The target is a DUF927 domain-containing protein from Vibrio, and the sequence shown may be just one domain of it.

Target sequence: MNQPKNSRKNAEAETETSKTTSVDNPFSTILKTGEAPKLGSKSQGTVLYEIAQNSEDNQLYFRIAGQSGGAGLHSKHWVPLNELFQLIESQGDNPWKSQVYKSLYPSGSANNQGFCASIVRDLGLAQKSKSSIYLHVLGDEYQKLKAELLALADKKTK

The binder is a 64-residue minibinder that starts as: MLSEKEREEIAYIILKRIVKEIKKLKKKGLINKKEQEKLIQIAYDELDEDFGVDLYSFDFGDEE

A model of the two together, with the target as the first chain:
Amino acid sequence: MNQPKNSRKNAEAETETSKTTSVDNPFSTILKTGEAPKLGSKSQGTVLYEIAQNSEDNQLYFRIAGQSGGAGLHSKHWVPLNELFQLIESQGDNPWKSQVYKSLYPSGSANNQGFCASIVRDLGLAQKSKSSIYLHVLGDEYQKLKAELLALADKKTK
Amino acid sequence: MLSEKEREEIAYIILKRIVKEIKKLKKKGLINKKEQEKLIQIAYDELDEDFGVDLYSFDFGDEE
Repeated sequence: MNQPKNSRKNAEAETETSKTTSVDNPFSTILKTGEAPKLGSKSQGTVLYEIAQNSEDNQLYFRIAGQSGGAGLHSKHWVPLNELFQLIESQGDNPWKSQVYKSLYPSGSANNQGFCASIVRDLGLAQKSKSSIYLHVLGDEYQKLKAELLALADKKTK
Repeated sequence: MLSEKEREEIAYIILKRIVKEIKKLKKKGLINKKEQEKLIQIAYDELDEDFGVDLYSFDFGDEE
């Protein structure tokens, strides 16, 4: 229907149907879904995420699709996968905190960065630092997993 | 010296209270939604730096 089950507003219902139809959704081609464990020691449940190919530019995007175990709001913004890859690669050899993911979202809940961090770890693009439980480092199989994600656009949903 | 877990616990308690107070300002009409979001993010960033933790890993339920 619209938003994750625990969303109470900001569903696509605010889109005026008299101007466009629902068939104009460029993110209707979902290529992958996932369920990432939340990272916080006091957080319960999982973060649901989706990867889609945008029909207008043929690029891959991901979003926070929902969450369980909590009531926190989050952005439904579709983030280009290339922006995520560039952000991660820009860290070089330096570990990073979840706050770096703030730049992927135009504005909104602080939950966005933490939920994003959960997704990035579930995808294997980042992993926990050996020096601190709060730092992210490049995943051991980053290049392989990045290539597998990019290949989703080649296979198309069948 | 405080352990990593002790720093996290203290920072979380402080953050919870600050977020609650910022939401009260919004409810009173003293700040708008964009200002509330900005102030909450500042609180996360400052406590993360001061305590050397990553509070963004916690999710808070929104009060209406």

The site is built mostly from target loops: Lys38 to Ser43, Ala71 to Leu73, Gly108 to Ala110, and Ile133 with Tyr134. Target helices add residues such as Ser98, Gln99, Lys102, Asn111, Gln113 and Phe115. All structures here come from modelling, and their binding effects are predicted rather than measured. Each design mutates the incumbent, the best binder so far.

Binder glutamate 37, in helix 2, lies against target Gly108 and hydrogen bonds to its backbone. Is there any binding benefit from changing glutamate 37 to methionine? Neither benefit nor harm is predicted, so the starting design stays. Met37 touches Gly108 without the hydrogen bond, which suggests that the bond contributes little.

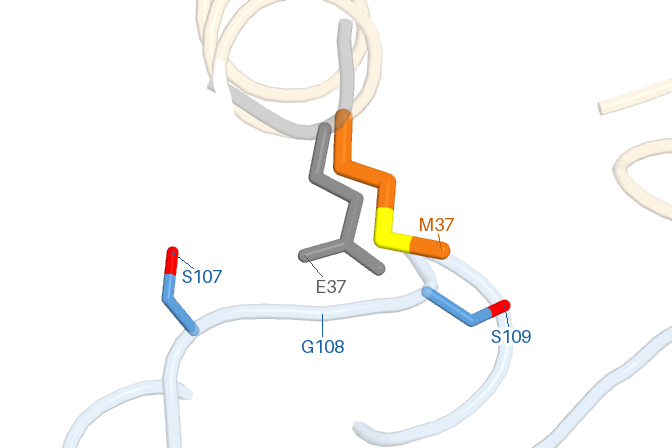
Glutamate 37 to methionine beside target Gly108 and Ser109, with the old side chain gray, the new one orange and target residues blue. The close-ups each come from a single predicted structure, whose polar contacts are dashed; only those that persist from model to model count as bonds in the text.

Binder aspartate 45, in helix 2, forms a salt bridge with target Lys102. How does changing aspartate 45 to glutamate fare against the incumbent? It fares about equally in the model and is not kept. The longer acid makes the same bridge, so either length seems to serve.

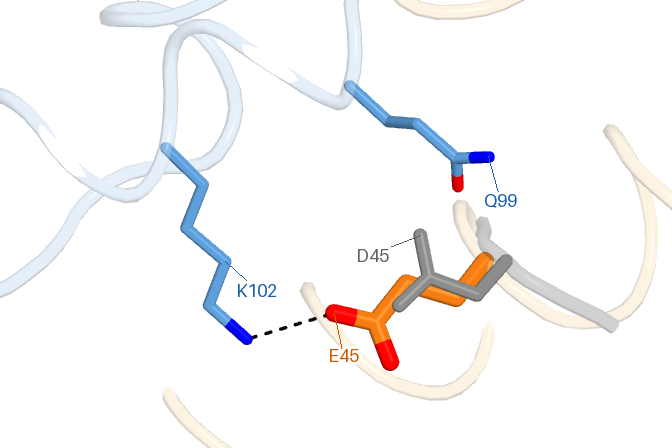
Aspartate 45 to glutamate, with target Gln99 and Lys102.

Serine 57, in the binder's loop, touches target Leu39, while its backbone hydrogen bonds to target Gly40 and Ser43. Is serine 57 to alanine tolerated without loss of predicted affinity? Yes, with little change, and the incumbent stands. Ala57 loses the Ser43 bond but keeps the rest, so the hydroxyl appears dispensable.

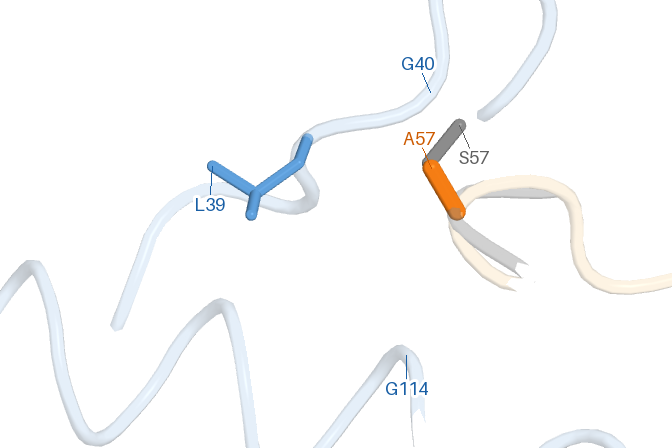
Serine 57 to alanine, with target Leu39 and Gly40.

Next along the binder's loop, phenylalanine 58 rests on target Gly40, Ser41 and Lys42. What would you expect phenylalanine 58 to leucine to do to binding? Next to nothing is predicted, and phenylalanine stays. Leu58 still covers Gly40 and Lys42, which may suffice here, although binder Asp59 loses its hydrogen bond to target Ser43.

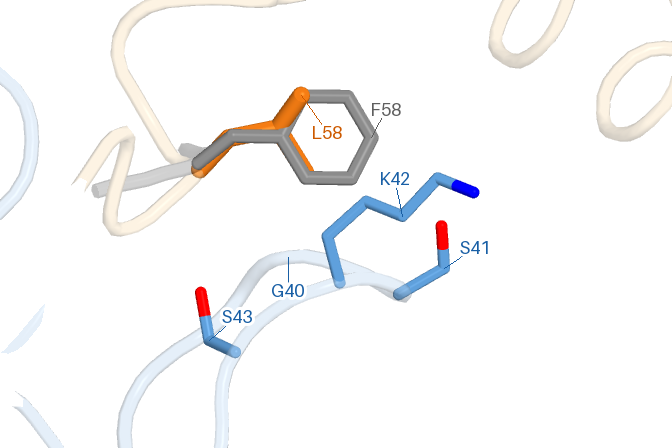
Phenylalanine 58 to leucine, with target Gly40 through Ser43.

Binder Ser57 still meets target Leu39, Gly40 and Ser43. Does any benefit come from serine 57 to glutamate? Yes, a benefit is predicted, and this design becomes the incumbent. Glu57 makes the same contacts, and binder Asp54 now also packs against target Ser98. An added acid may suit this lysine-rich site, but the contacts do not clearly explain the gain.

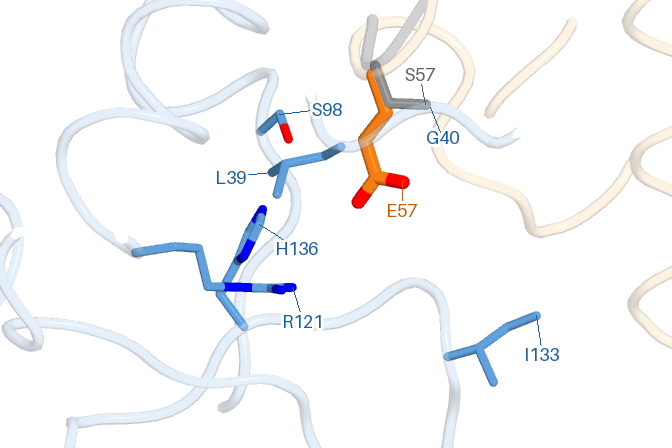
Serine 57 to glutamate, with target Leu39, Gly40, Ser98 and Arg121.

Aspartate 54, in the binder's loop, hydrogen bonds to the backbone and side chain of target Ser98 and leans on both Ser98 and target Tyr134. How does aspartate 54 to glycine compare with the incumbent? It is predicted to fare worse and is dropped. The model cannot place this variant reliably. Glycine plausibly removes an anchor and loosens the loop.

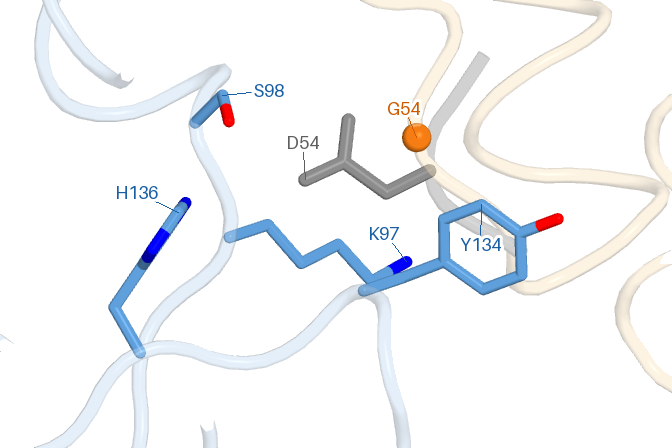
Aspartate 54 to glycine, with target Ser98 and Tyr134.

Binder Asp45 pairs with target Lys102, and binder Asp54 holds target Ser98 and Tyr134. Are aspartate 45 to glutamine and aspartate 54 to isoleucine tolerated together? No, predicted affinity falls sharply, and neither is kept. No dependable binding arrangement emerges. Losing both acids probably costs their polar contacts, but the blame cannot be divided between the mutations.

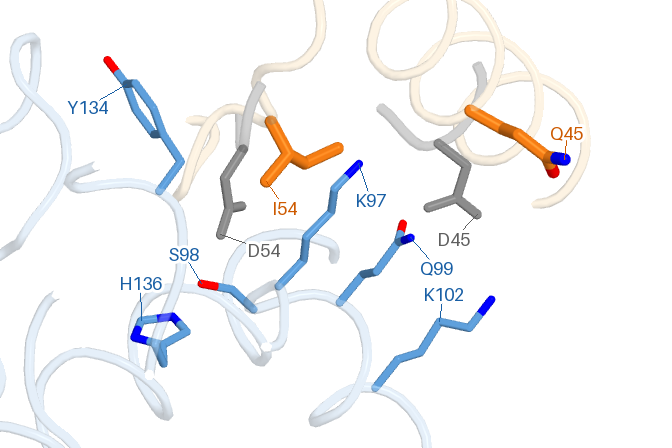
Aspartate 45 to glutamine and aspartate 54 to isoleucine, with target Ser98, Lys102 and Tyr134.

Binder glutamate 4, in helix 1, hydrogen bonds to target Ser132 and meets target Tyr134 through packing and a backbone hydrogen bond. What should glutamate 4 to aspartate do to binding, if anything? It is predicted to strengthen it, and Asp4 joins Glu57 in the incumbent. The Tyr134 contacts remain, while the Ser132 bond goes, as does a bond from the backbone of binder Val53 to target Lys97. These losses leave the gain unexplained.

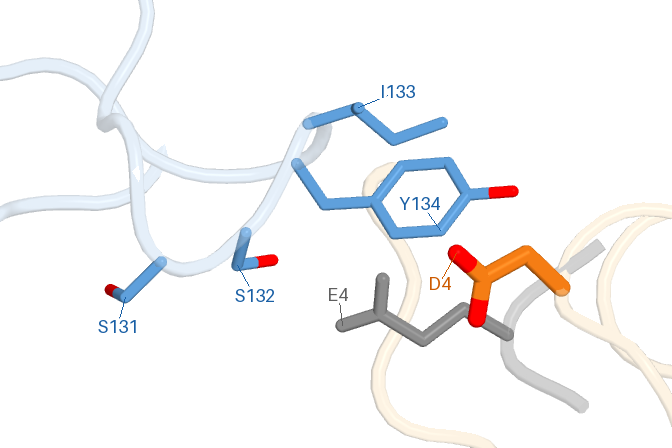
Glutamate 4 to aspartate, with target Ser132, Ile133 and Tyr134.

Leucine 55, in the binder's loop, has no lasting contact with the target. Is anything gained from leucine 55 to phenylalanine? Nothing: it is a large predicted liability, and leucine stays. Phe55 does not engage the target steadily either, yet binder Asp4, Glu37 and Phe60 lose hydrogen bonds to target Tyr134, Gly108 and Asn111, respectively. The ring may disturb the binder's own shape.

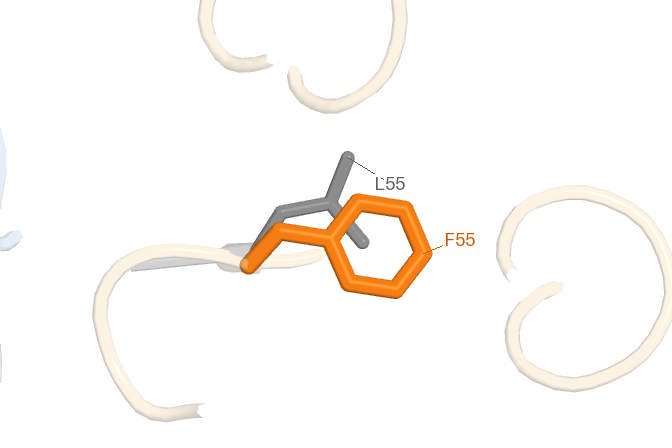
Leucine 55 to phenylalanine, with no target residue near enough to draw.

Aspartate 59, in the binder's loop, touches target Lys38 and Phe115, forming a salt bridge with the lysine and a hydrogen bond with target Ser43. How does aspartate 59 to asparagine fare? It is modelled as about equal to the incumbent, which stays. Asn59 keeps only the Phe115 contact, while the backbone of binder Phe58 picks up a bond to Ser43. The charge appears not to be essential.

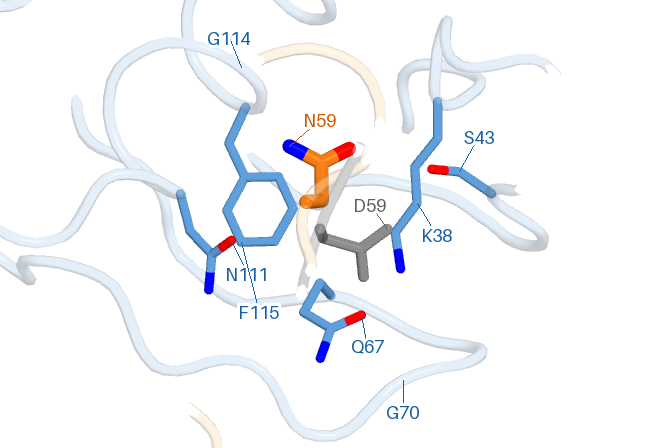
Aspartate 59 to asparagine, with target Lys38, Ser43 and Phe115.

With Asp4 and Glu57 in the binder, its Phe58 rests only on target Lys42. Is phenylalanine 58 to leucine tolerated in this setting? No, predicted affinity drops, and the ring stays. Leu58 touches target Gly40 instead. Binder Tyr12 loses its contact with Lys42, and binder Glu37 and Asp59 lose hydrogen bonds, although binder Val53 and Glu57 gain some. The same mutation was neutral earlier, so its effect seems to depend on the surrounding sequence.

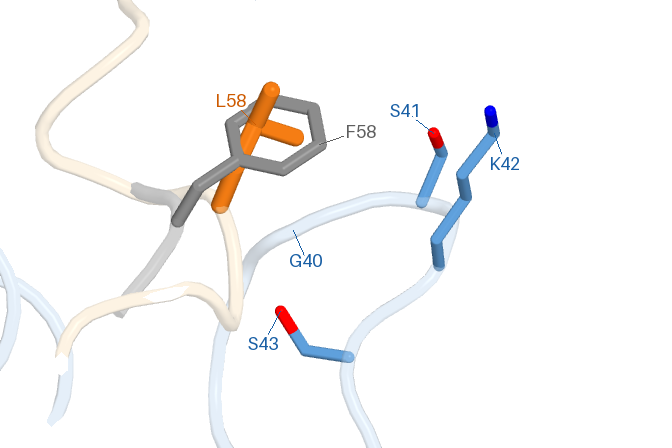
Phenylalanine 58 to leucine, with target Gly40, Ser41, Lys42 and Ser43.

Binder Glu37 still touches target Gly108 and bonds to its backbone. What effect would you expect from glutamate 37 to aspartate? Essentially none is computed, and the incumbent holds. Asp37 keeps the touch and loses the bond, as methionine does, again suggesting that the bond is optional.

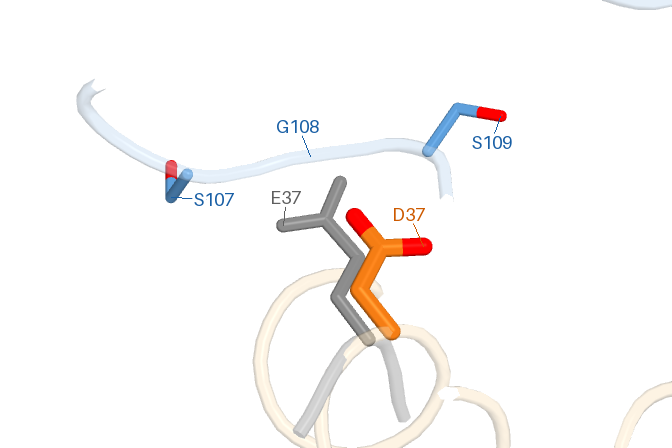
Glutamate 37 to aspartate, with target Ser107, Gly108 and Ser109.

Binder Asp4 sits against target Tyr134 and bonds to it through its own backbone. Is there any benefit from aspartate 4 to glutamine? None: it is a predicted liability and is discarded. Gln4 keeps the packing but not the bond. Since aspartate also beats glutamate, a short side chain may fit this spot better.

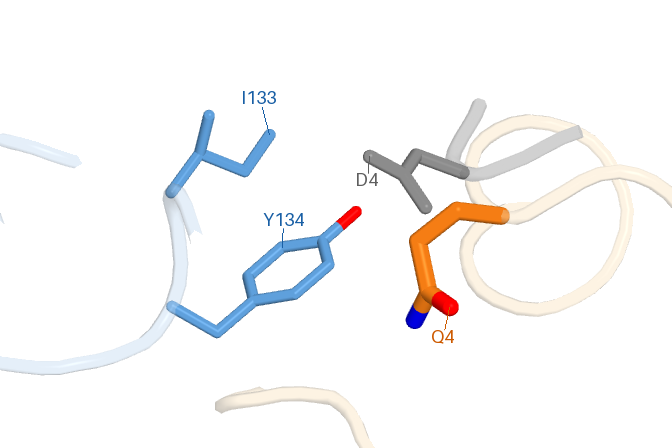
Aspartate 4 to glutamine, with target Ile133 and Tyr134.

Binder glutamine 41, in helix 2, lies against target Lys102 and Ala110 and hydrogen bonds to target Gln113 and the backbone of target Gly108. How does glutamine 41 to aspartate fare against the incumbent? It fares worse in the model and is dropped. Asp41 gains a salt bridge with Lys102 but loses its other partners, and binder Glu37 loses its Gly108 bond. A short, charged side chain probably fills this space poorly.

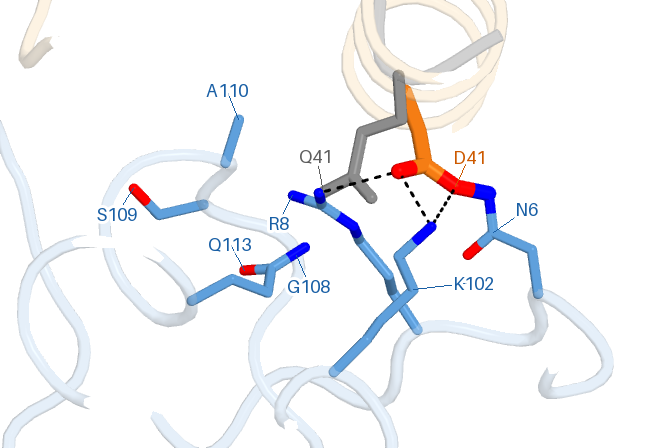
Glutamine 41 to aspartate, with target Lys102, Gly108, Ala110 and Gln113.

Tyrosine 56, in the binder's loop, nestles against target Gln99, Ala110 and Gln113. Is tyrosine 56 to glutamate tolerated? No, much predicted affinity is lost, and tyrosine stays. The variant's position on the target is uncertain. A flexible acid presumably cannot replace the broad packing surface of the ring.

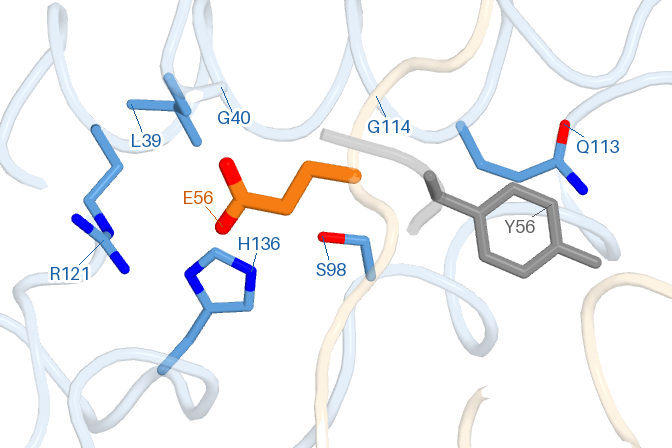
Tyrosine 56 to glutamate, laid onto the earlier design's pose, with target Ser98, Gln113 and Gly114.

Binder Asp59 still engages target Lys38, Ser43 and Phe115. What might aspartate 59 to leucine do to binding? It is predicted to weaken it greatly, and is rejected. Leu59 finds no stable partner and the binder shifts: its Glu37 leaves target Gly108, and its Asp4 trades the bond to target Tyr134 for bonds to target Ser132 and Ile133. Because similarly sized asparagine is tolerated, polarity seems to be what matters.

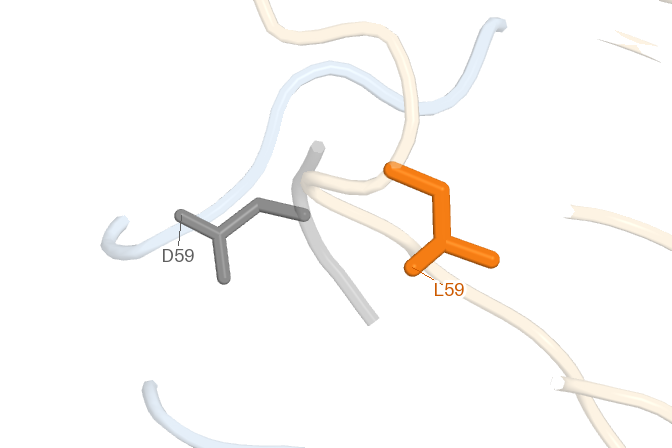
Aspartate 59 to leucine, with the old binder laid onto the new pose and no target residue near enough to draw.

Binder Glu37 has only target Gly108 as a partner. Does glutamate 37 to phenylalanine bring any benefit? The prediction is no benefit and no harm, so the incumbent remains. The ring touches Gly108 and target Ser109 without a hydrogen bond. This position seems to accept widely different chemistry.

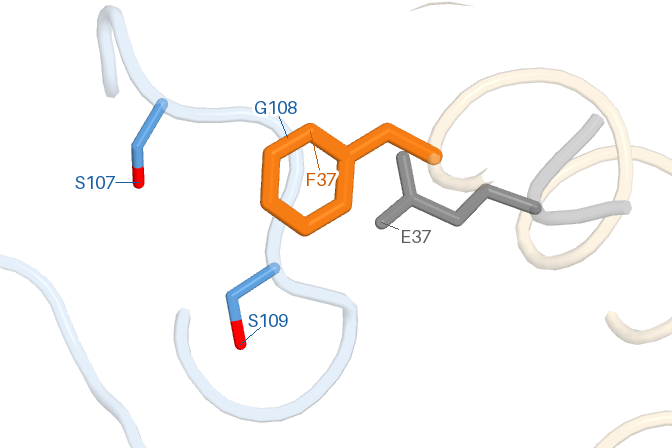
Glutamate 37 to phenylalanine, with target Gly108 and Ser109.

Binder Glu37 and Gln41 both bond to the backbone of target Gly108, and Gln41 also meets target Lys102, Ala110 and Gln113. How does glutamate 37 to glutamine with glutamine 41 to isoleucine fare? The design is predicted to fare far better and becomes the incumbent. Both positions give up their hydrogen bonds: Gln37 touches Gly108, and Ile41 packs against Lys102, Gly108 and Ala110.

Elsewhere, binder Asp59 gains a bond to target Asn111 and binder Asp62 gains bonds to target Leu73 and Ser109, while binder Asp54, Asp59 and Phe60 lose some hydrogen bonding. Given the tolerance of position 37, nonpolar packing by Ile41 is a plausible reason, but neither mutation is tested alone, so the credit belongs to the pair.

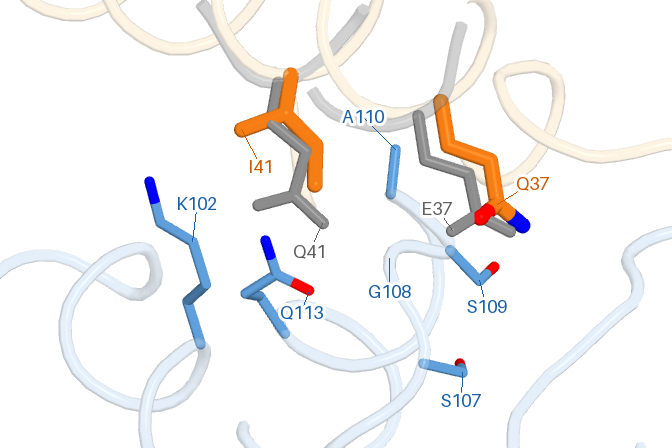
Glutamate 37 to glutamine and glutamine 41 to isoleucine, with target Lys102, Gly108 and Ala110.

Binder Tyr12, in helix 1, rests on target Lys42, and binder Tyr56 on target Gln99, Ala110 and Gln113. Are tyrosine 12 to arginine and tyrosine 56 to tryptophan tolerated together? No, computed affinity falls steeply, and both tyrosines stay. The new residues keep the same partners. Binder Phe58 loses its contact with Lys42, although binder Asp48 gains a salt bridge with target Lys97 and binder Gly61 a bond to target Asn111. Arginine may repel Lys42, or tryptophan may be too bulky, but this design cannot tell these apart.

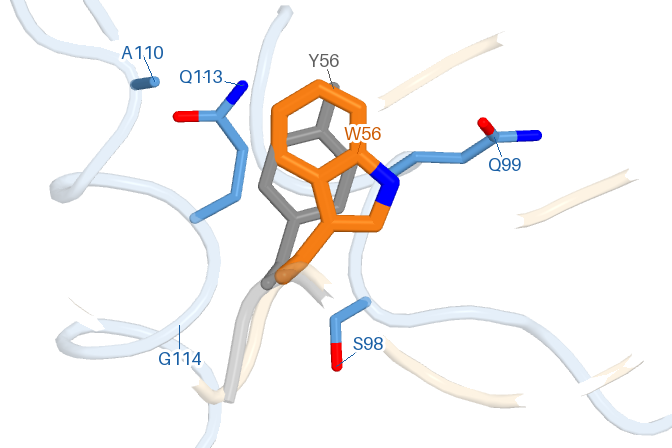
Tyrosine 56 to tryptophan, with target Gln99, Ala110 and Gln113.

The best design overall carries glutamate 4 to aspartate, glutamate 37 to glutamine, glutamine 41 to isoleucine and serine 57 to glutamate. It is predicted to bind far better than the start, with a confidently modelled interface.

Its sequence is: MLSDKEREEIAYIILKRIVKEIKKLKKKGLINKKEQQKLIIIAYDELDEDFGVDLYEFDFGDEE

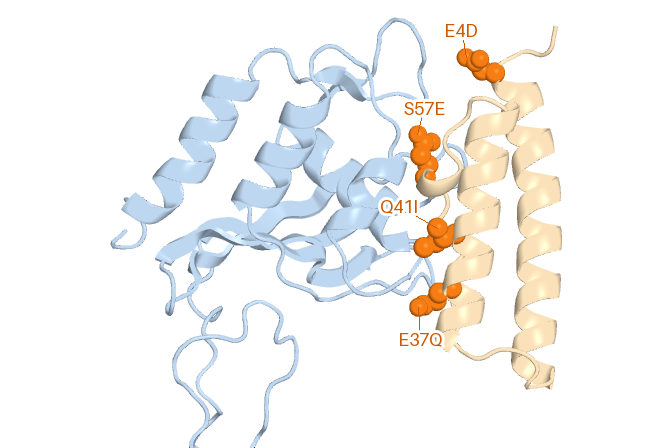
The whole final complex, with the target pale blue, the binder pale orange and side chains that differ from the start as orange spheres.

Against this target, the predictions favor a binder loop that mixes acidic and aromatic residues. Binder Asp54 holds target Ser98, binder Tyr56 covers target Gln99, Ala110 and Gln113, and binder Glu57 and Phe58 follow the target loop around Gly40. Binder position 59 is best kept small and polar, beside target Phe115.

In the binder's helices, the predictions favor a short acid at position 4 against target Tyr134, and Ile41 together with Gln37 over target Lys102, Gly108 and Ala110. Binder position 37 alone is permissive, and position 45 accepts either acid. The binder changes they disfavor are glycine at 54, phenylalanine at 55, glutamate at 56, leucine at 59, aspartate at 41, glutamine in place of Asp4, and leucine at 58 once Asp4 and Glu57 are present, along with the pairs Gln45 with Ile54 and Arg12 with Trp56.